# Shaping a minibinder interface for a COX assembly protein

The target is the COX assembly mitochondrial protein of Scenedesmus sp. NREL 46B-D3: MAAPVEVSRAAEDKLTYKLGLAAEVKCASLIQAYNGCAEGRTISAAWACRDAYRASQVCIAEYVNKPNIEEMKRRWVEAGRPQFPEWRLLMAGLVAPEHLTKVQRPQ

The starting design is an 80-residue minibinder: SARLLAIVEGVIKLLEGILEKNKGNPKILRELKEHLIIIVAAHMNKLRRAKFTPEQQGAMRDQMRRLQKLMRMAKAIPDN

The two are predicted to dock like this:
Amino acid sequence: MAAPVEVSRAAEDKLTYKLGLAAEVKCASLIQAYNGCAEGRTISAAWACRDAYRASQVCIAEYVNKPNIEEMKRRWVEAGRPQFPEWRLLMAGLVAPEHLTKVQRPQ
Amino acid sequence: SARLLAIVEGVIKLLEGILEKNKGNPKILRELKEHLIIIVAAHMNKLRRAKFTPEQQGAMRDQMRRLQKLMRMAKAIPDN
Repeated sequence: MAAPVEVSRAAEDKLTYKLGLAAEVKCASLIQAYNGCAEGRTISAAWACRDAYRASQVCIAEYVNKPNIEEMKRRWVEAGRPQFPEWRLLMAGLVAPEHLTKVQRPQ
Repeated sequence: SARLLAIVEGVIKLLEGILEKNKGNPKILRELKEHLIIIVAAHMNKLRRAKFTPEQQGAMRDQMRRLQKLMRMAKAIPDN
């Protein structure tokens, strides 16, 4: 039996980044609330914006999570490890189609 | 902007120092984990939103790379 195929850290980071782009669309209002809270702060954001940060992270984690990343890795390997994958196919069923607006092309 | 780059440089050096000073103290690192993540995330977002001249873009990219490394280090801190 073939062993699971591992991917480089760079490849995993790119797959994770693409999931993150979908999450940015899904969670836009929560991310904006955190950014607004952090706008005029440097170190104090760690305390003053903690609740806003945590809320955004709960939303993001619905997309950017280990099961989704592992499935994208599997699909990417099965497709031949393409340099320019069809992102909507790699992410099909993992994210809502309306959240793919920022995942239009490989970067 | 030059002012943002100066602020972010100071924040990066502060966080690098905190991690180095406490690398042998897992209790302190666990207490700081979320604080570090929040601070790094805030400054990565500020760099993404700002406009930079071509002469500033090298420094900005270097800072983004260092913030990304700090984020990986902070997320690697064990929760227990």

The site is a mostly helical stretch of the target, from Y34 to R54. Its middle offers the largely nonpolar surfaces of I43, A45, A46 and W47, flanked by E39 on one side and R50 and R54 on the other. Binder helix 2 lies across this surface, with helix 1 alongside. From here on, target residues are labelled as such, and all others belong to the binder.

The structures and binding effects described here all come from computation, not from laboratory measurement. Each design is made from the baseline, the best sequence so far, and its substitutions are carried forward only if it improves on that baseline.

## The charged flanks and the middle of helix 2

Design 1 combines E34I and R49K on helix 2. E34 forms a salt bridge with target R54 and rests against target R50, while R49 pairs with target E39. Predicted binding goes down sharply. The binder cannot be placed reliably, so the new contacts are unknown. Isoleucine cannot form a salt bridge and lysine has less reach than arginine, so either flank may suffer.

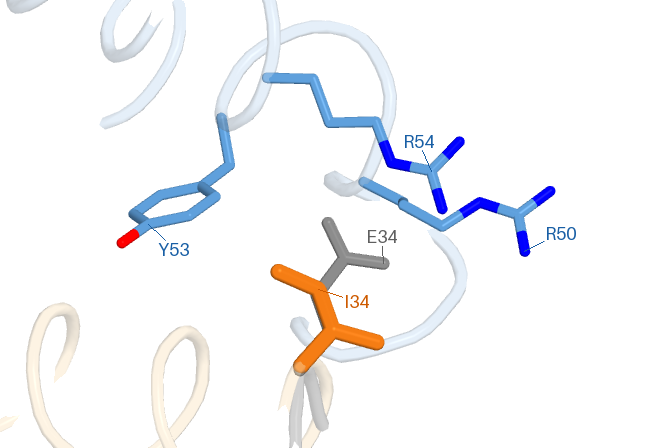
E34I overlaid on the earlier pose near target R50, Y53 and R54, with the old side chain gray, the new one orange and target residues blue. These views use one predicted model apiece and draw its polar contacts as dashes; a bond that most other predictions lack is treated as absent in the text.

Design 2 makes A42F and K46R. The A42 backbone hydrogen-bonds to target Y34, and K46 bonds to the backbone of target A38 and R41 while touching target E39. The variant is predicted to be strongly affinity-lowering, and no dependable complex emerges. Phenylalanine may crowd a close approach, and arginine may fit the backbone oxygens less well than lysine.

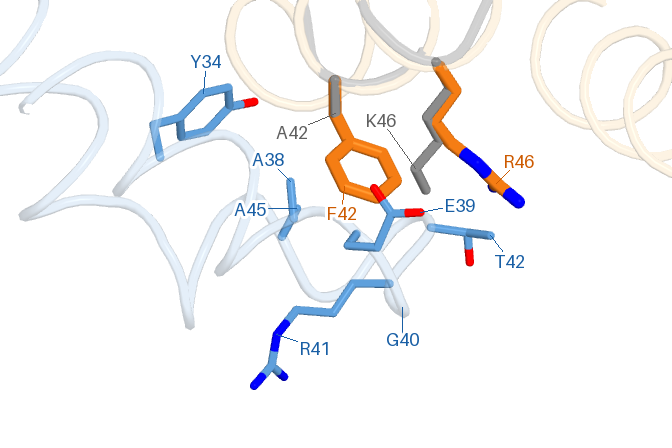
A42F and K46R overlaid on the earlier pose near target Y34, A38, E39 and R41.

Design 3 pairs E34L with A42Q, changing the partners of target R54 and Y34, respectively. For this variant, computed affinity declines steeply, and the binding geometry is uncertain. A lost charge pair and added bulk at position 42 are both plausible causes.

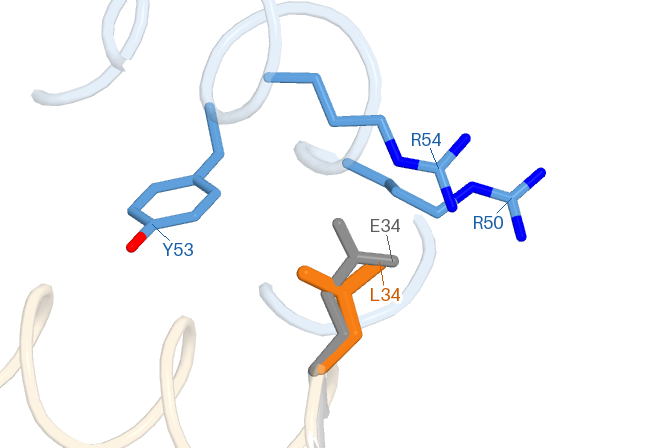
E34L overlaid on the earlier pose beside target R50, Y53 and R54.

## The nonpolar patch

Design 4 introduces L14F in helix 1 and H35P in helix 2. L14 touches target I43, while H35 lies against target A46 and W47 and hydrogen-bonds to the latter. Predicted binding goes up, and both substitutions enter the baseline. F14 still meets target I43, P35 rests on target W47 without the hydrogen bond, and V11 gains contact with target T42. Proline often disrupts a helix, but its ring can sit well against tryptophan, and phenylalanine offers more nonpolar surface than leucine. Either could account for the gain.

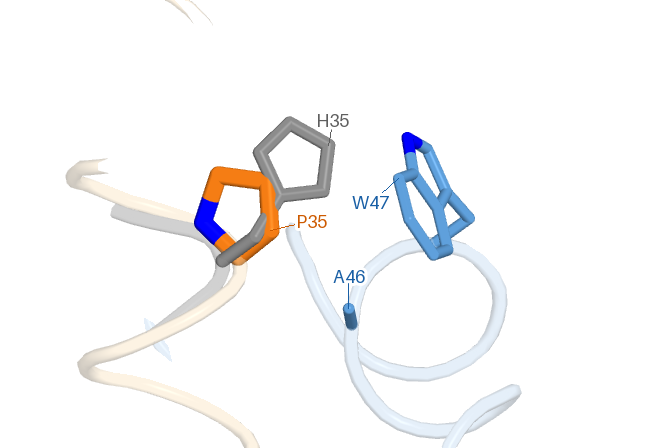
H35P beside target A46 and W47.

Design 5 makes I38V and R72Y. I38 nestles among target Y34, A45, A46, R50 and Y53, with a backbone hydrogen bond to that Y34. R72, in helix 3, only grazes target R9. The variant is modelled as strongly affinity-lowering. V38 keeps its other partners but loses target R50, and Y72 makes no lasting contact. The shorter valine probably underfills its site, although the substitutions are not separated.

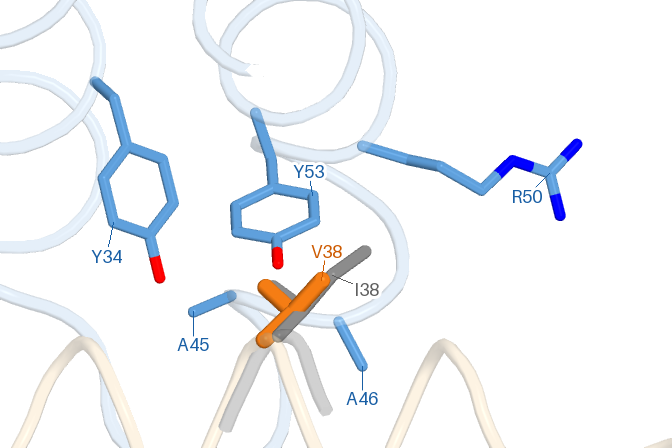
I38V among target Y34, A45, A46, R50 and Y53.

Design 6 combines I38Q with R49S, replacing that nestled isoleucine and the arginine paired with target E39. Predicted affinity declines greatly, with no reliable placement. Glutamine likely brings an unsatisfied polar group into nonpolar surroundings, and serine cannot supply the salt bridge.

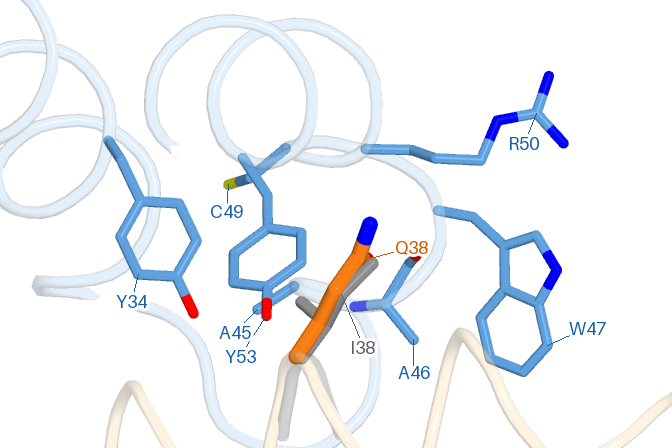
I38Q overlaid on the earlier pose among target Y34, A45, A46, R50 and Y53.

Design 7 makes F14S and I38V, at the contacts with target I43 and the surface around target A46. Computed binding goes down sharply, leaving the arrangement of the chains in doubt. Both substitutions remove nonpolar surface, which may leave too little to cover the patch.

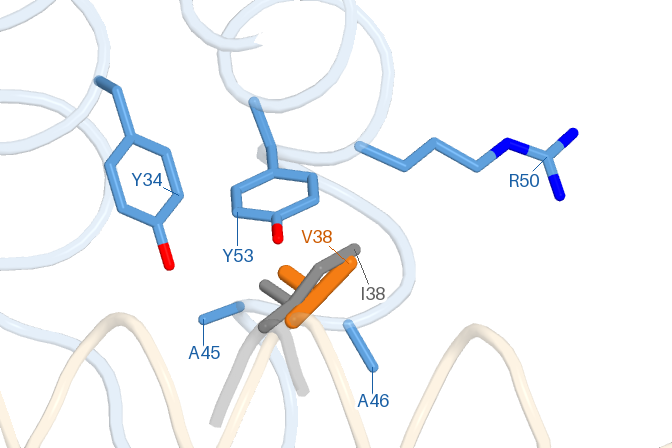
I38V with target Y34, A45, A46, R50 and Y53.

## Around target Y34, N35 and T42

Design 8 carries A42K and N45L. The A42 backbone bonds to target Y34, and N45 hydrogen-bonds to target N35. The variant is predicted to be strongly affinity-lowering and has no trustworthy docked structure. Lysine may be too large for position 42, and the leucine side chain cannot hydrogen-bond.

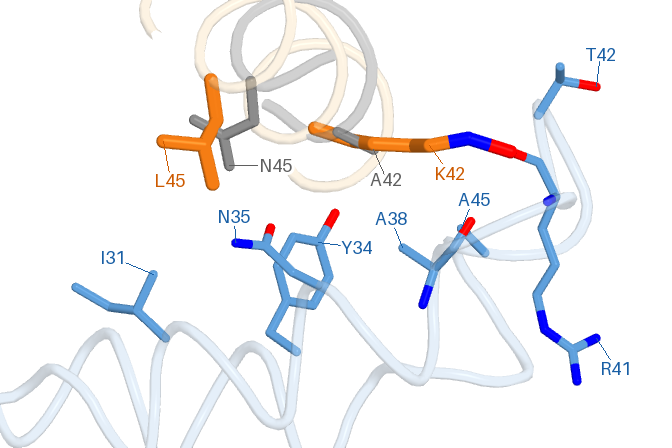
A42K and N45L near target Y34, N35 and A38.

Design 9 joins I38W to N45S, changing the residue beside target A45 and A46 and the partner of target N35. Expected affinity declines steeply, and the new contacts cannot be assigned. Tryptophan may overfill the space that isoleucine occupies, while serine may fall short of its partner.

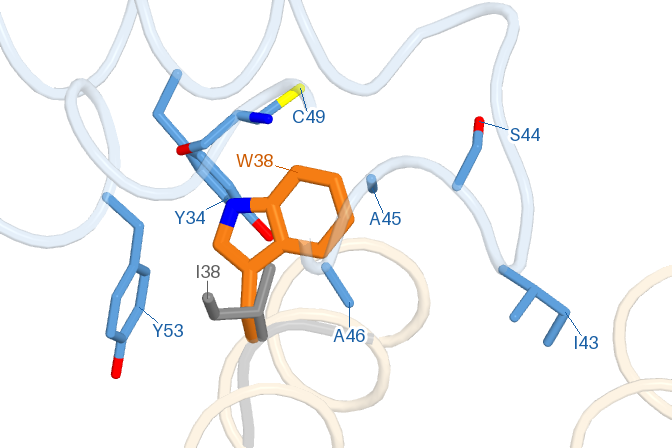
I38W overlaid on the earlier pose near target Y34, A45, A46 and Y53.

Design 10 makes H43Y and K46N. H43 leans on target T42, and K46 reaches the backbone of target A38 and R41. Predicted binding goes down markedly, with no settled position for the binder. Asparagine lacks lysine's length and charge, and tyrosine may fit poorly where the smaller histidine sits.

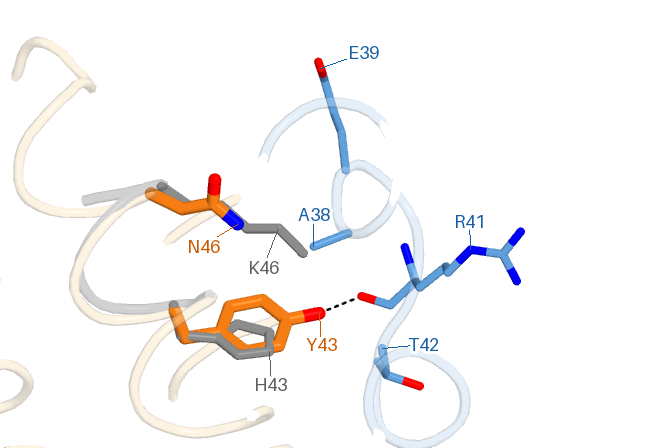
H43Y and K46N near target A38, E39, R41 and T42.

Design 11 combines V11Y and A42K. In the baseline, V11 touches target T42 and A42 bonds to target Y34. The variant is computed to be strongly affinity-lowering. Its geometry is unresolved, but both substitutions add bulk, which could hold the helices away from the target.

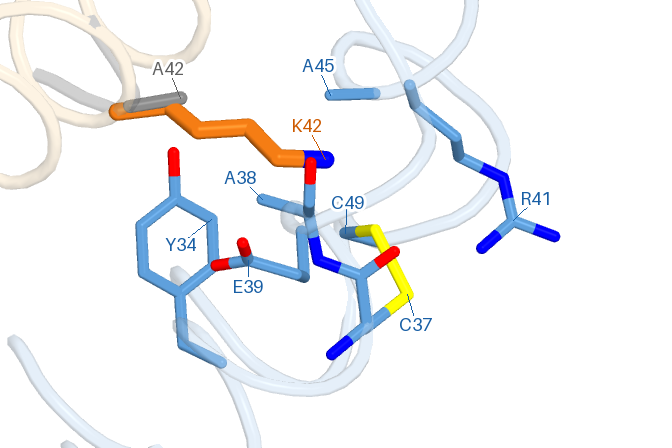
A42K overlaid on the earlier pose near target Y34, A38, R41 and A45.

Design 12 introduces I7T in helix 1 and A41D in helix 2. I7 only brushes target T42, and A41 makes similarly faint contact with target Y34. Predicted affinity improves greatly, and both substitutions join the baseline. D41 now lies against target Y34 and hydrogen-bonds to it, while I38 gives up its packing against that ring. T7 remains marginal. A carboxylate is a good acceptor for a tyrosine hydroxyl, which offers a plausible explanation, but no design separates the effects of D41 and T7.

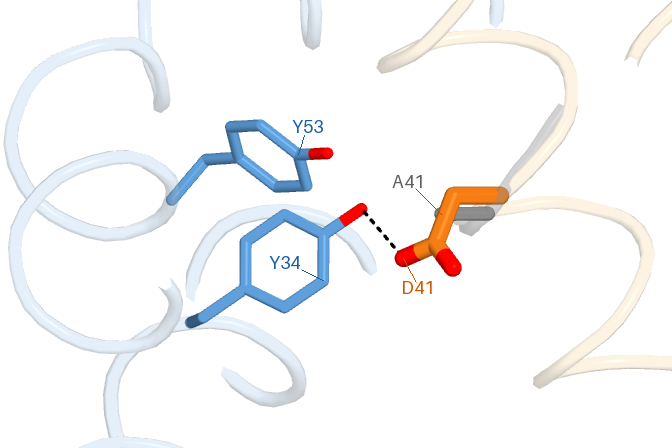
A41D beside target Y34 and Y53.

## The surface away from the site

Design 13 makes D62E in helix 3 and D79E in a loop. Neither aspartate has a persistent target contact. Predicted binding stays about the same, so the baseline is kept. The glutamates also find no partner, and E34 loses its close packing with target R54. Conserving charge away from the interface probably changes little that the target encounters.

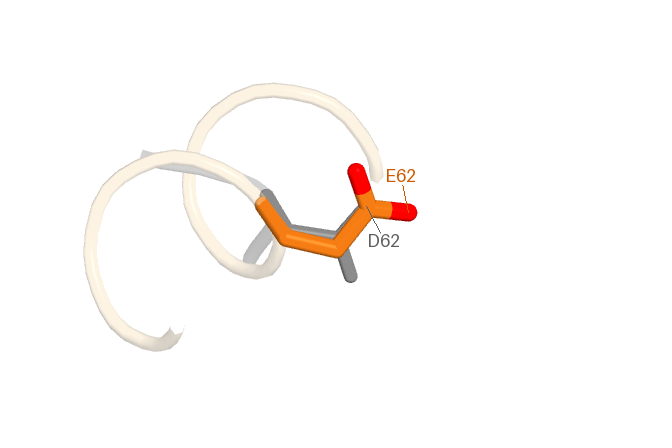
D62E, with no target residue near enough to be drawn.

## Along target E39 to W47

Design 14 pairs F14M with H43F, at the contacts with target I43 and T42, respectively. The variant is modelled as strongly affinity-lowering. Both new side chains keep those partners, but D41 no longer nestles against target Y34, and A42 loses its backbone bond to it. The substitutions may shift helix 2, showing how a preserved local contact can conceal a cost elsewhere.

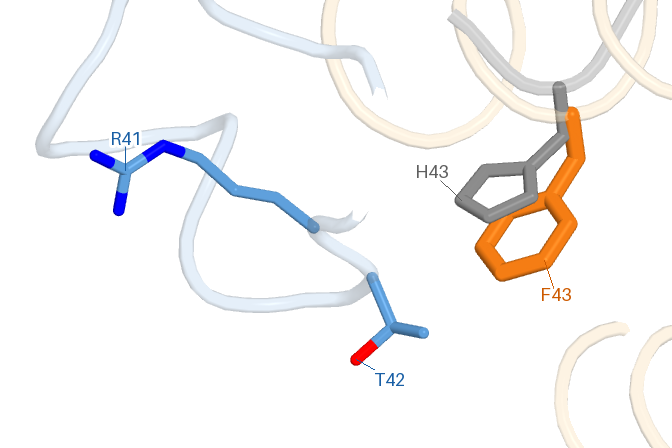
H43F beside target R41 and T42.

Design 15 makes V11T and R49A. In the current baseline V11 rests against target I43, and R49 pairs with target E39. Computed affinity declines. T11 only skims target T42 and I43, and A49 has no stable partner. Looser nonpolar contact and the missing salt bridge may both contribute.

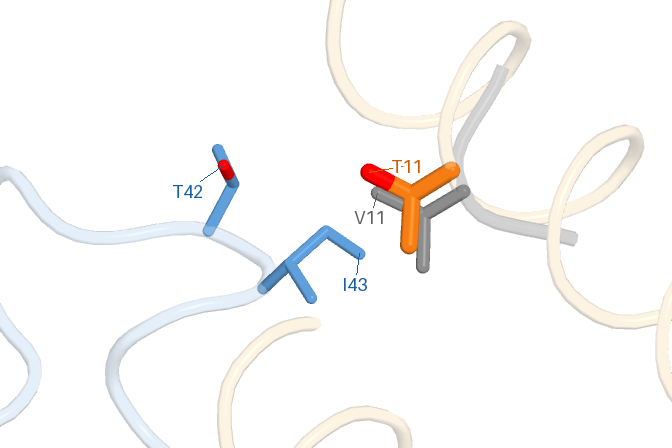
V11T beside target T42 and I43.

Design 16 combines I38W with K46D. I38 contacts target A45, A46, R50 and Y53, while K46 bonds to the target backbone beside target E39. Predicted binding goes down sharply, and no credible complex results. Tryptophan may again be too bulky, and aspartate would place negative charge near backbone oxygens and a glutamate.

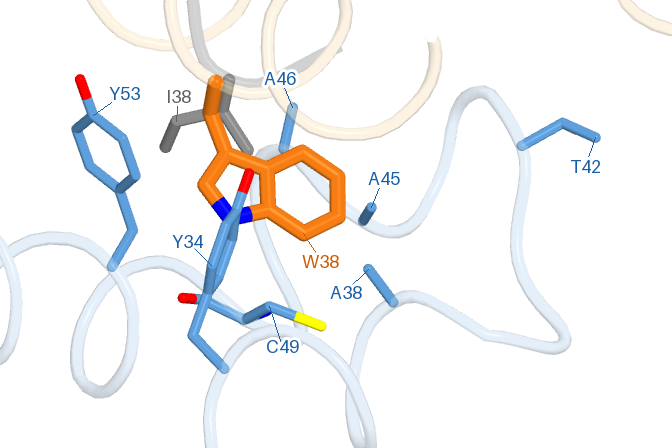
I38W overlaid on the earlier pose among target Y34, A45, A46 and Y53.

Design 17 carries T7Q and R49H. T7 is at the edge of contact with target T42, and R49 bridges to target E39. The variant is predicted to be affinity-lowering. Q7 makes fuller contact with target T42, but H49 holds no partner. The added contact apparently fails to offset the lost charge pair.

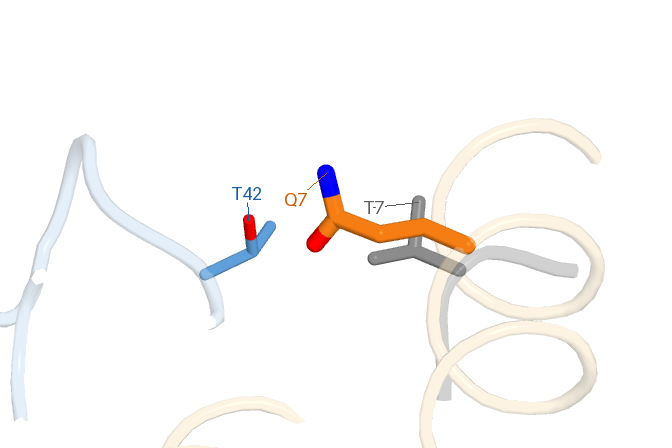
T7Q beside target T42.

Design 18 makes P35A and R49W, replacing the partners of target W47 and E39. Modelled affinity declines. A35 merely grazes target A46, W49 makes no consistent contact, and V11 parts from target I43. The cost may be shared between the nonpolar patch and the charged flank.

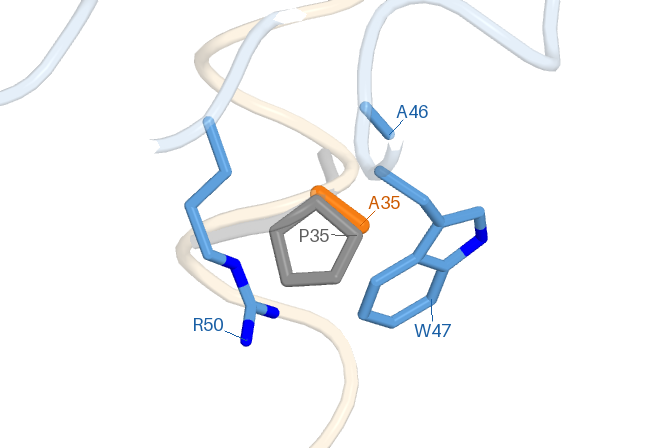
P35A near target A46, W47 and R50.

Design 19 combines P35L and H43Q. P35 sits against target W47, and H43 against target T42. Predicted binding goes down steeply. L35 reaches both target A46 and W47, but Q43 makes only glancing contact with target R41 and T42, and V11 loses target I43. Both replacements of P35 coincide with that last loss, hinting that proline helps set the angle of approach.

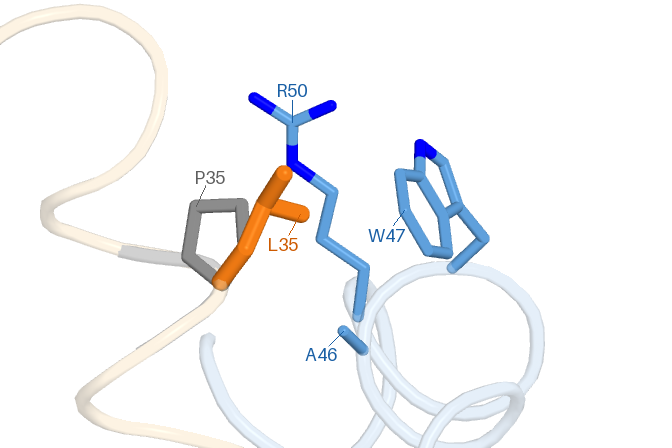
P35L near target A46, W47 and R50.

## What the target wants from a binder

The best sequence is design 12, which carries I7T, L14F, H35P and A41D: SARLLATVEGVIKFLEGILEKNKGNPKILRELKEPLIIIVDAHMNKLRRAKFTPEQQGAMRDQMRRLQKLMRMAKAIPDN

Its interface is modelled with confidence, and it is predicted to bind far better than the starting design.

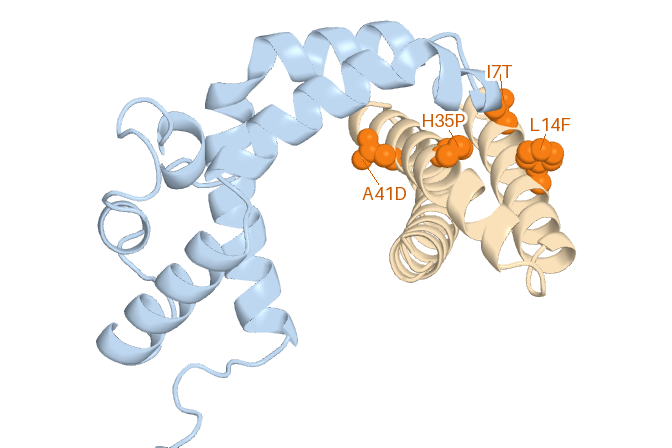
The whole final complex, with the target pale blue, the binder pale orange and side chains that differ from the start as orange spheres.

The predictions favor a closely fitted nonpolar center. I38 sits among target A45, A46, R50 and Y53, and designs with a smaller, larger or polar residue there all fare much worse. V11, F14 and I39 cover target I43, P35 meets target W47, and H43 meets target T42.

Around this center, they favor polar groups with the reach and charge to match the target: D41 for target Y34, N45 for target N35, and K46 for the backbone of target A38 and R41. An acid at position 34 pairs with target R54, and arginine at position 49 with target E39.

Because the substitutions come in pairs, these individual preferences remain inferences. Taken together, the predictions favor keeping position 42 small, and avoiding polar replacements in the nonpolar patch, negative charge at position 46 and the loss of either flanking salt bridge.